Q: The target is an Lsr2 family protein from Cryobacterium, with this sequence: MKKTTVQLLDDLDGTVIENGSGATVSFTFEGDSYEIDLSAGNLAEFRSAVKPYINVSRRVGYVPAKPRGASSAGSDRAELQAIRAWAAANGTHVSDRGRISGTVREAYAKAQA

The starting design is a 66-residue minibinder: SPEEIEEVYEGENEKGETIFIFIREEKEDGREYIYIHIGPPDKDFEEHEREFREMVRRERLKRLLR

Computed backbone of the complex, before any changes:
Amino acid sequence: MKKTTVQLLDDLDGTVIENGSGATVSFTFEGDSYEIDLSAGNLAEFRSAVKPYINVSRRVGYVPAKPRGASSAGSDRAELQAIRAWAAANGTHVSDRGRISGTVREAYAKAQA
Amino acid sequence: SPEEIEEVYEGENEKGETIFIFIREEKEDGREYIYIHIGPPDKDFEEHEREFREMVRRERLKRLLR
């Protein structure tokens, strides 16, 4: 009986990436595509290098056309937009982006009763 | 932690041009996979979204065929 195992190595330093740690990162930059296998330590450094740029960027959201649980996820998006529209019409302050507070959601739910 | 995270950011390049940053993180069989798309500023949001989805699908397929 023959057994073949595949072992991933960190692309920066050649160390073995153990199951359950590290990551494979696929990214595009300036129209080109790249892939890199990183151990947990080098992955942490990669995240730290990218995070400052993300932190000064504005989050605009992303919703796949059909995520797992799509009907629920799609309903949640439409409901969030309805909650924001309702809050604006009723003078309640809400962010244009990000999560809506539980207090606002509860007020909206009561108004629909 | 969640099994999948998807986020989109709007930022600017060095020339002050609007770019979009798409990030997906997922776990499969105990391994973490991260997909990042930073597209050229000459495309609109929907075109970048399609390219991001295509890249994610392509990279997942490579794993299955490996």

A: All structures and outcomes here are predicted; none comes from measurement.

Q: What would you expect from Glu59→Arg in the binder?

A: Expect weaker binding, so the starting design remains the reference, meaning the best so far. Glu59, on the binder's helix, rests against target Ser26 near the like-charged Glu35. Arginine might seem a better partner, but the variant has no reliable pose to explain the loss.

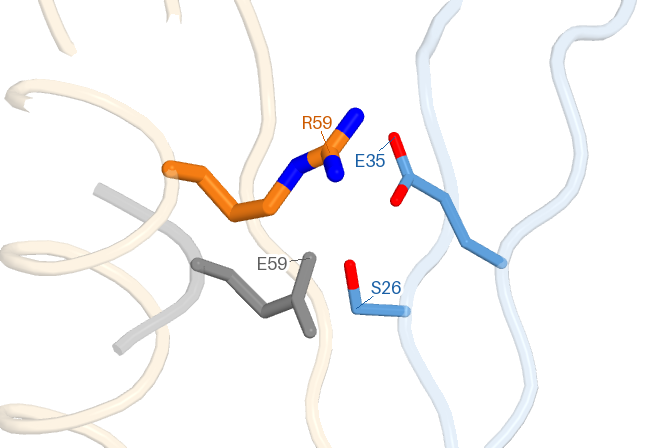
Glu59→Arg near target Ser26 and Glu35, with the old side chain gray, the new one orange and target residues blue. Here and below, any dashes link polar atoms that lie close in one sampled model; only those that persist from model to model count as bonds in the text.

Q: Does Ile36→Leu outperform the reference?

A: It is predicted to, and it is kept. Both residues, on the third strand, form backbone hydrogen bonds with target Ser26 and Thr28 and lie against Phe27 and Phe46. Binder Met55 now also reaches target Phe27, so leucine's different branching may let this hydrophobic patch fit more closely.

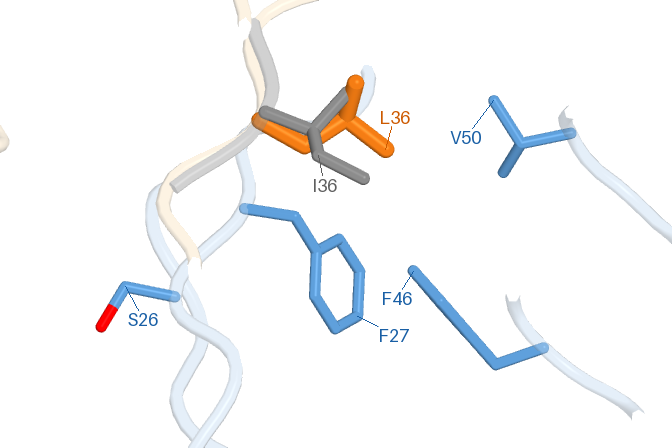
Ile36→Leu beside target Ser26, Phe27, Phe46 and Val50.

Q: Does His37→Thr + Glu46→Trp lose or gain affinity?

A: It loses predicted affinity. Binder His37 hydrogen-bonds to target Thr28, while Glu46 on the binder's helix has no lasting contact. Losing the histidine's bond may matter, but the variant cannot be placed confidently, and neither mutation is isolated.

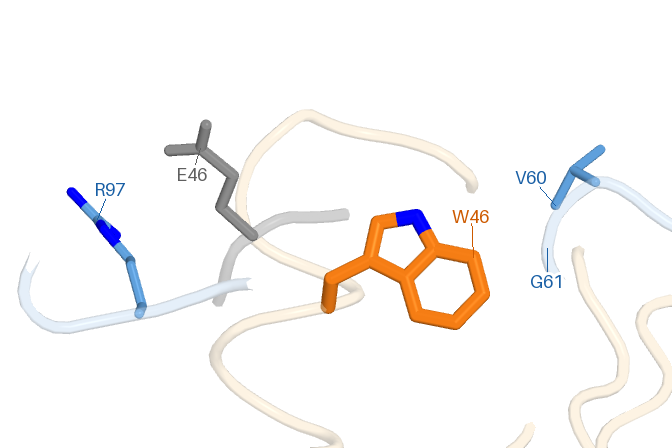
Glu46→Trp with target Val60, Gly61 and Arg97.

Q: Would Pro2→Tyr + Glu3→Tyr + Met55→Phe make the binder better?

A: Probably not; it looks far worse. In the reference, Pro2 meets target Ala65, Glu3 grazes target Arg68, and Met55 covers target Ser26, Phe27 and Thr28. With three new aromatic rings no dependable pose emerges, leaving the cause open.

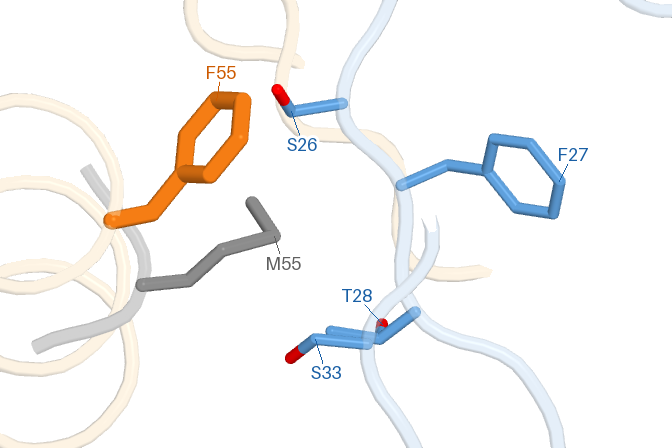
Met55→Phe with target Ser26, Phe27, Thr28 and Ser33.

Q: Suppose Glu3→Lys + Glu10→Gly + Arg63→Gln goes in. What happens to binding?

A: Predicted binding decreases. Glu10, on the first strand, holds target Arg58 by a backbone hydrogen bond and a salt bridge, and touches Val60. Glycine only brushes target Ser57, and the pose shifts. Binder Lys3 and Gln63 make no stable contact, so the lost glutamate at position 10 is the likeliest cause.

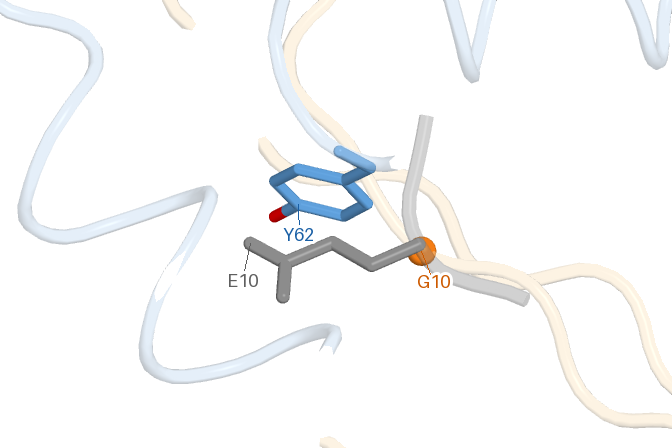
Glu10→Gly with target Tyr62.

Q: By your best estimate, does Ile38→Trp + Arg66→Trp strengthen, weaken or preserve binding?

A: It roughly preserves it, by this estimate, and the reference stays. Ile38 hardly reaches target Thr28, whereas Trp38 lies against target Val50 and Tyr53 in a shifted pose. The binder's last residue loses its salt bridge to target Glu35, so gain and loss may cancel.

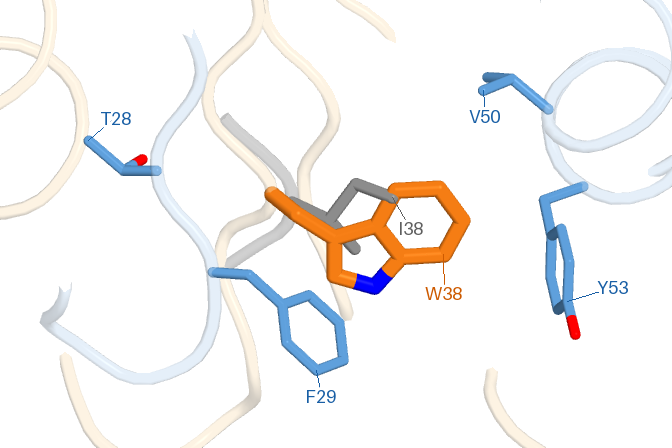
Ile38→Trp among target Thr28, Phe29, Val50 and Tyr53.

Q: What would you expect from Ile5→Val + Gly11→Thr + Met55→Phe?

A: Expect stronger binding; all three carry forward. On the first strand, Val5 now skims target Tyr62, Val63 and Ala65, and Thr11 supplies a side chain to rest on target Ser57. Phe55 keeps methionine's contacts and adds target Ser33. Binder Ile21 also meets target Ile54, and Glu59 hydrogen-bonds to target Ser26. Fuller packing plausibly helps, though this trial cannot divide the credit.

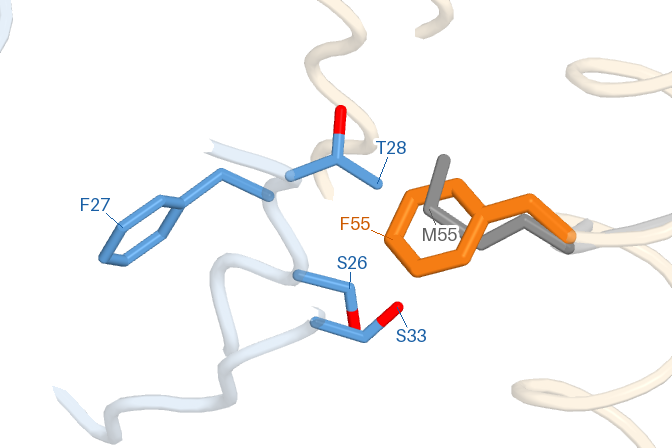
Met55→Phe beside target Ser26, Phe27, Thr28 and Ser33.

Q: Does Glu32→Gly + His37→Gln + Ile38→His outperform the reference?

A: No, it is predicted to underperform badly, with no trustworthy pose. All three sit on the third strand. Glu32 pairs with the backbone of target Thr24, touches Ala23 and forms a salt bridge with Arg47, while His37 bonds to target Thr28 and Ile38 grazes it. Glycine removes the charge and may loosen the strand, but the other mutations could contribute.

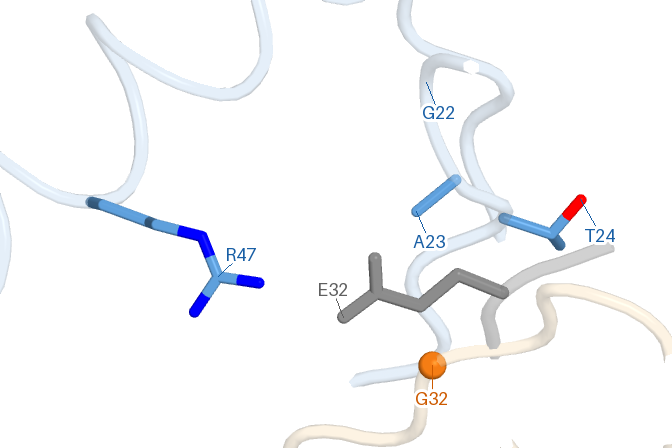
Glu32→Gly near target Gly22, Ala23, Thr24 and Arg47.

Q: Does Thr18→Asp + Ile38→Gln lose or gain affinity?

A: It loses a great deal of predicted affinity, and its placement is uncertain. Thr18, on the second strand, has no persistent contact, and Ile38 only brushes target Thr28. Since both polar replacements at 38 accompany large losses and tryptophan does not, the position may prefer a hydrophobic side chain, though none is tried alone.

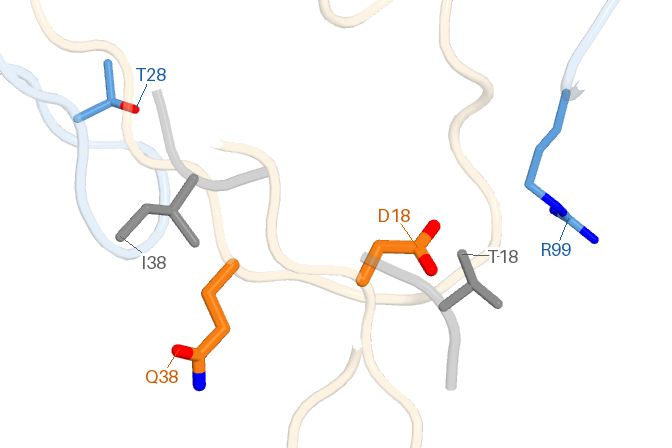
Thr18→Asp + Ile38→Gln with target Thr28 and Arg99.

Q: Would Glu25→Trp + Tyr35→Asn make the binder better?

A: Probably not; it looks much worse. Glu25, on the second strand, forms another salt bridge to target Arg47, and Tyr35, on the third, leans on target Ser26. Removing either the charge or the ring could hurt, and there is no reliable pose to tell which.

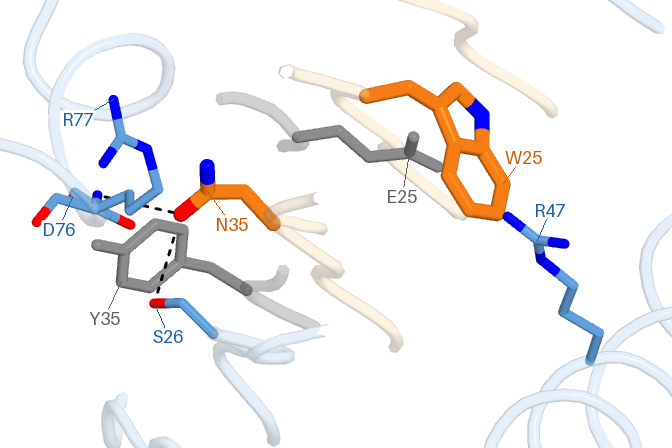
Glu25→Trp + Tyr35→Asn with target Ser26, Arg47, Asp76 and Arg77.

Q: If Pro40→Leu is introduced, what happens to binding?

A: Computed binding increases, and this becomes the reference. Pro40, in the loop after the third strand, makes no lasting contact. Leucine lightly touches target Glu30, and binder Glu10 gains packing against target Arg58. These changes are small, so freeing the loop from proline's rigid ring may also help.

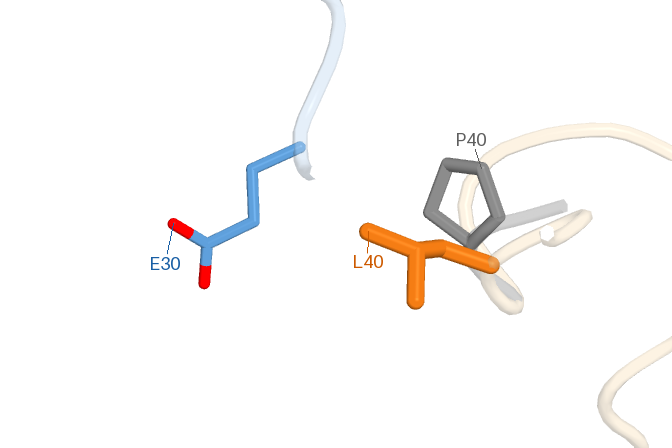
Pro40→Leu near target Glu30.

Q: Would you estimate that Val8→Ala + Phe45→Tyr strengthens, weakens or preserves binding?

A: It strengthens it, by this estimate, and both are kept. Ala8 retains the first strand's backbone bonds to target Val60 and Gly61 but gives up valine's packing. On the helix, where Phe45 has no steady partner, Tyr45 meets target Val60 and Arg99 and forms a backbone bond with Arg97. The pose shifts, bringing binder Phe20 onto target Arg97 and Gly98 and letting Thr11 hydrogen-bond to target Ser57. Either mutation could be responsible.

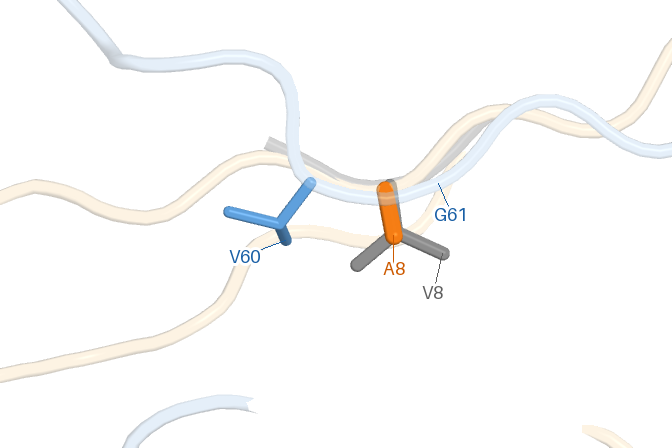
Val8→Ala beside target Val60 and Gly61.

Q: What would you expect from Val5→Trp?

A: Expect much weaker binding. Val5 skims target Tyr62 and Val63, while tryptophan grazes only Val63. The pose moves, and despite added packing at binder Ala8 and Glu10, Phe20 leaves target Arg97 and Gly98, and Asp44 leaves target Arg84. The large ring may be hard to accommodate in the earlier arrangement.

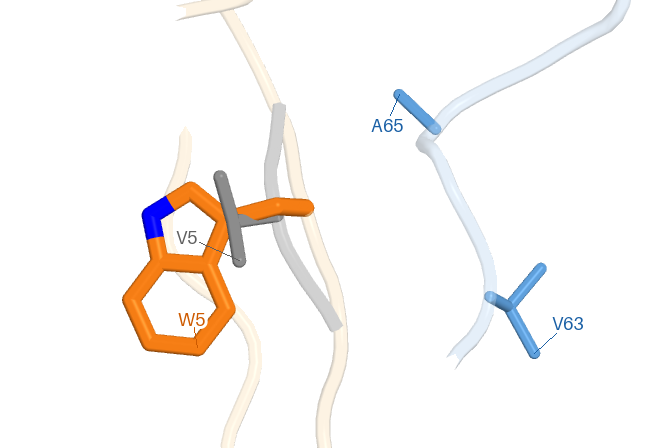
Val5→Trp near target Val63 and Ala65.

Q: Does Ala8→Thr outperform the reference?

A: No, it falls far short in the prediction and has no convincing pose. Ala8 pairs with the backbone of target Val60 and Gly61. The similarly shaped valine is tolerated in earlier designs, so threonine's hydroxyl, or tighter space in the current pose, may be the problem.

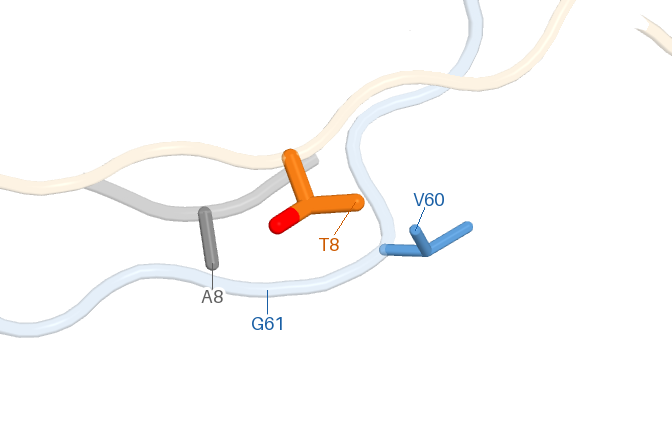
Ala8→Thr beside target Val60 and Gly61.

Q: Does Phe55→Asn lose or gain affinity?

A: Modelled affinity drops sharply. Phe55 covers target Ser26, Phe27 and Thr28, whereas asparagine scarcely reaches Thr28 and Ser33. Binder Ile38 gains a backbone bond to target Thr28, but binder His37 and Thr11 lose their hydrogen bonds. A small polar side chain seems unable to cover this surface.

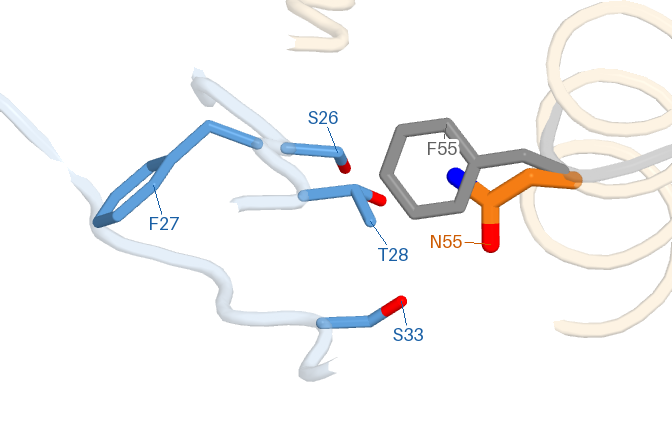
Phe55→Asn with target Ser26, Phe27, Thr28 and Ser33.

Q: Would Glu10→Leu + Glu32→Lys make the binder better?

A: Probably not; it looks far worse. Both positions keep their backbone bonds and packing, but the salt bridges to target Arg58 and Arg47 vanish, and Lys32 puts a positive charge beside Arg47. Binder Thr11 and Phe20 also lose contacts. This suggests that strand pairing needs support from complementary charges.

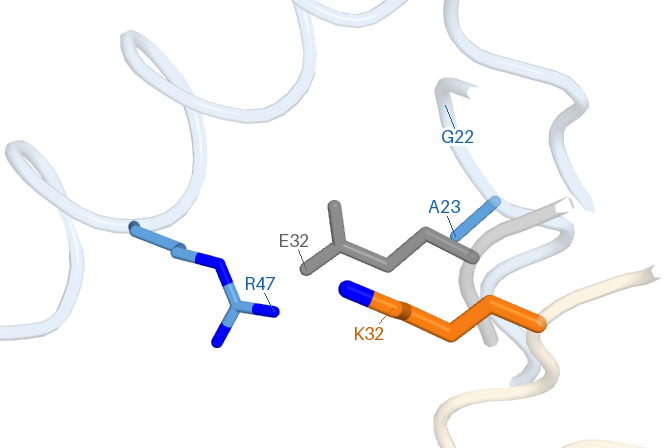
Glu32→Lys near target Gly22, Ala23 and Arg47.

Q: Suppose Phe55→Met goes in. What happens to binding?

A: Predicted binding decreases greatly. Methionine still touches target Ser26 and Thr28 but loses Phe27, and binder Thr11 and Glu59 lose hydrogen bonds, despite new contacts with target Tyr53 and Ser33 elsewhere. This reversal isolates position 55: in this design, a broad, rigid ring appears to fit better than a flexible hydrophobic chain.

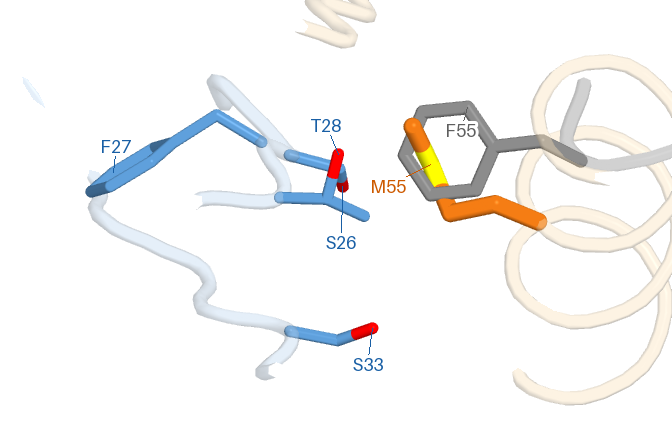
Phe55→Met with target Ser26, Phe27, Thr28 and Ser33.

Q: What is your estimate for Glu4→Tyr + Asp44→Ser + His48→Asn: stronger, weaker or preserved binding?

A: Stronger, by this estimate, making it the reference. Glu4 only brushes target Pro64 and Ala65, while Tyr4 settles on Val63. Ser44 gives up the binder loop's contacts with target Arg84 and Arg97, including a salt bridge, and helix position 48 has no regular partner either way. The pose shifts, with binder Ala8 and Phe20 now against target Val60. Added hydrophobic contact may outweigh the losses, but no mutation is isolated.

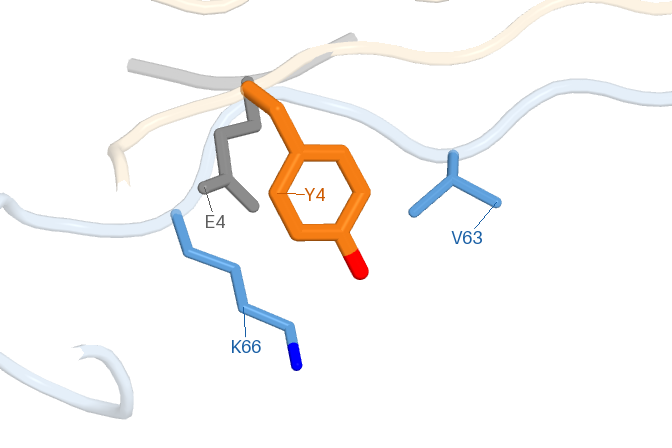
Glu4→Tyr near target Val63 and Lys66.

Q: What would you expect from Lys62→Arg?

A: Expect roughly unchanged binding, so the reference stands. Both side chains at this helix position are positive and make only glancing contact with target Glu35, which is consistent with a neutral swap.

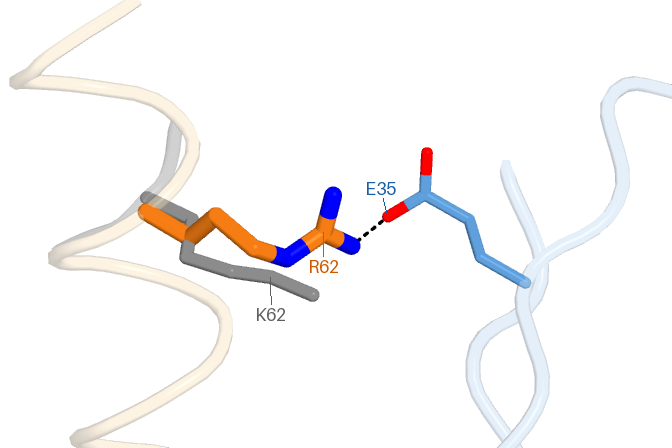
Lys62→Arg near target Glu35.

Q: Which design is best overall?

A: The one carrying Glu4→Tyr + Ile5→Val + Val8→Ala + Gly11→Thr + Ile36→Leu + Pro40→Leu + Asp44→Ser + Phe45→Tyr + His48→Asn + Met55→Phe. It is predicted to bind far better than the start, with a confidently modelled interface.

Its sequence is: SPEYVEEAYETENEKGETIFIFIREEKEDGREYIYLHIGLPDKSYEENEREFREFVRRERLKRLLR

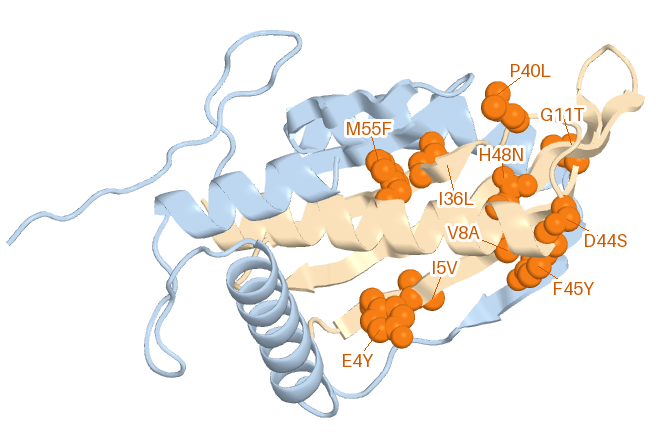
The final complex, with the target pale blue, the binder pale orange and side chains that differ from the start as orange spheres.

Q: What does this target want from a binder?

A: The predictions favor two stretches of backbone pairing: binder positions 6, 8 and 10 along target Arg58 to Val63, and positions 32, 34, 36 and 38 along target Thr24 to Thr28. Acidic side chains accompany both, with binder Glu7 and Glu10 facing target Arg59 and Arg58, and binder Glu25 and Glu32 facing target Arg47.

Single mutations support leucine at binder positions 36 and 40, and phenylalanine at 55 over target Ser26 to Thr28. Combined mutations suggest, less firmly, alanine at 8, threonine at 11, tyrosines at 4 and 45, histidine at 37 and a hydrophobic residue at 38.

The predictions disfavor tryptophan at 5, threonine at 8, asparagine or methionine at 55, arginine at 59, and combinations that remove the glutamates facing the target's arginines.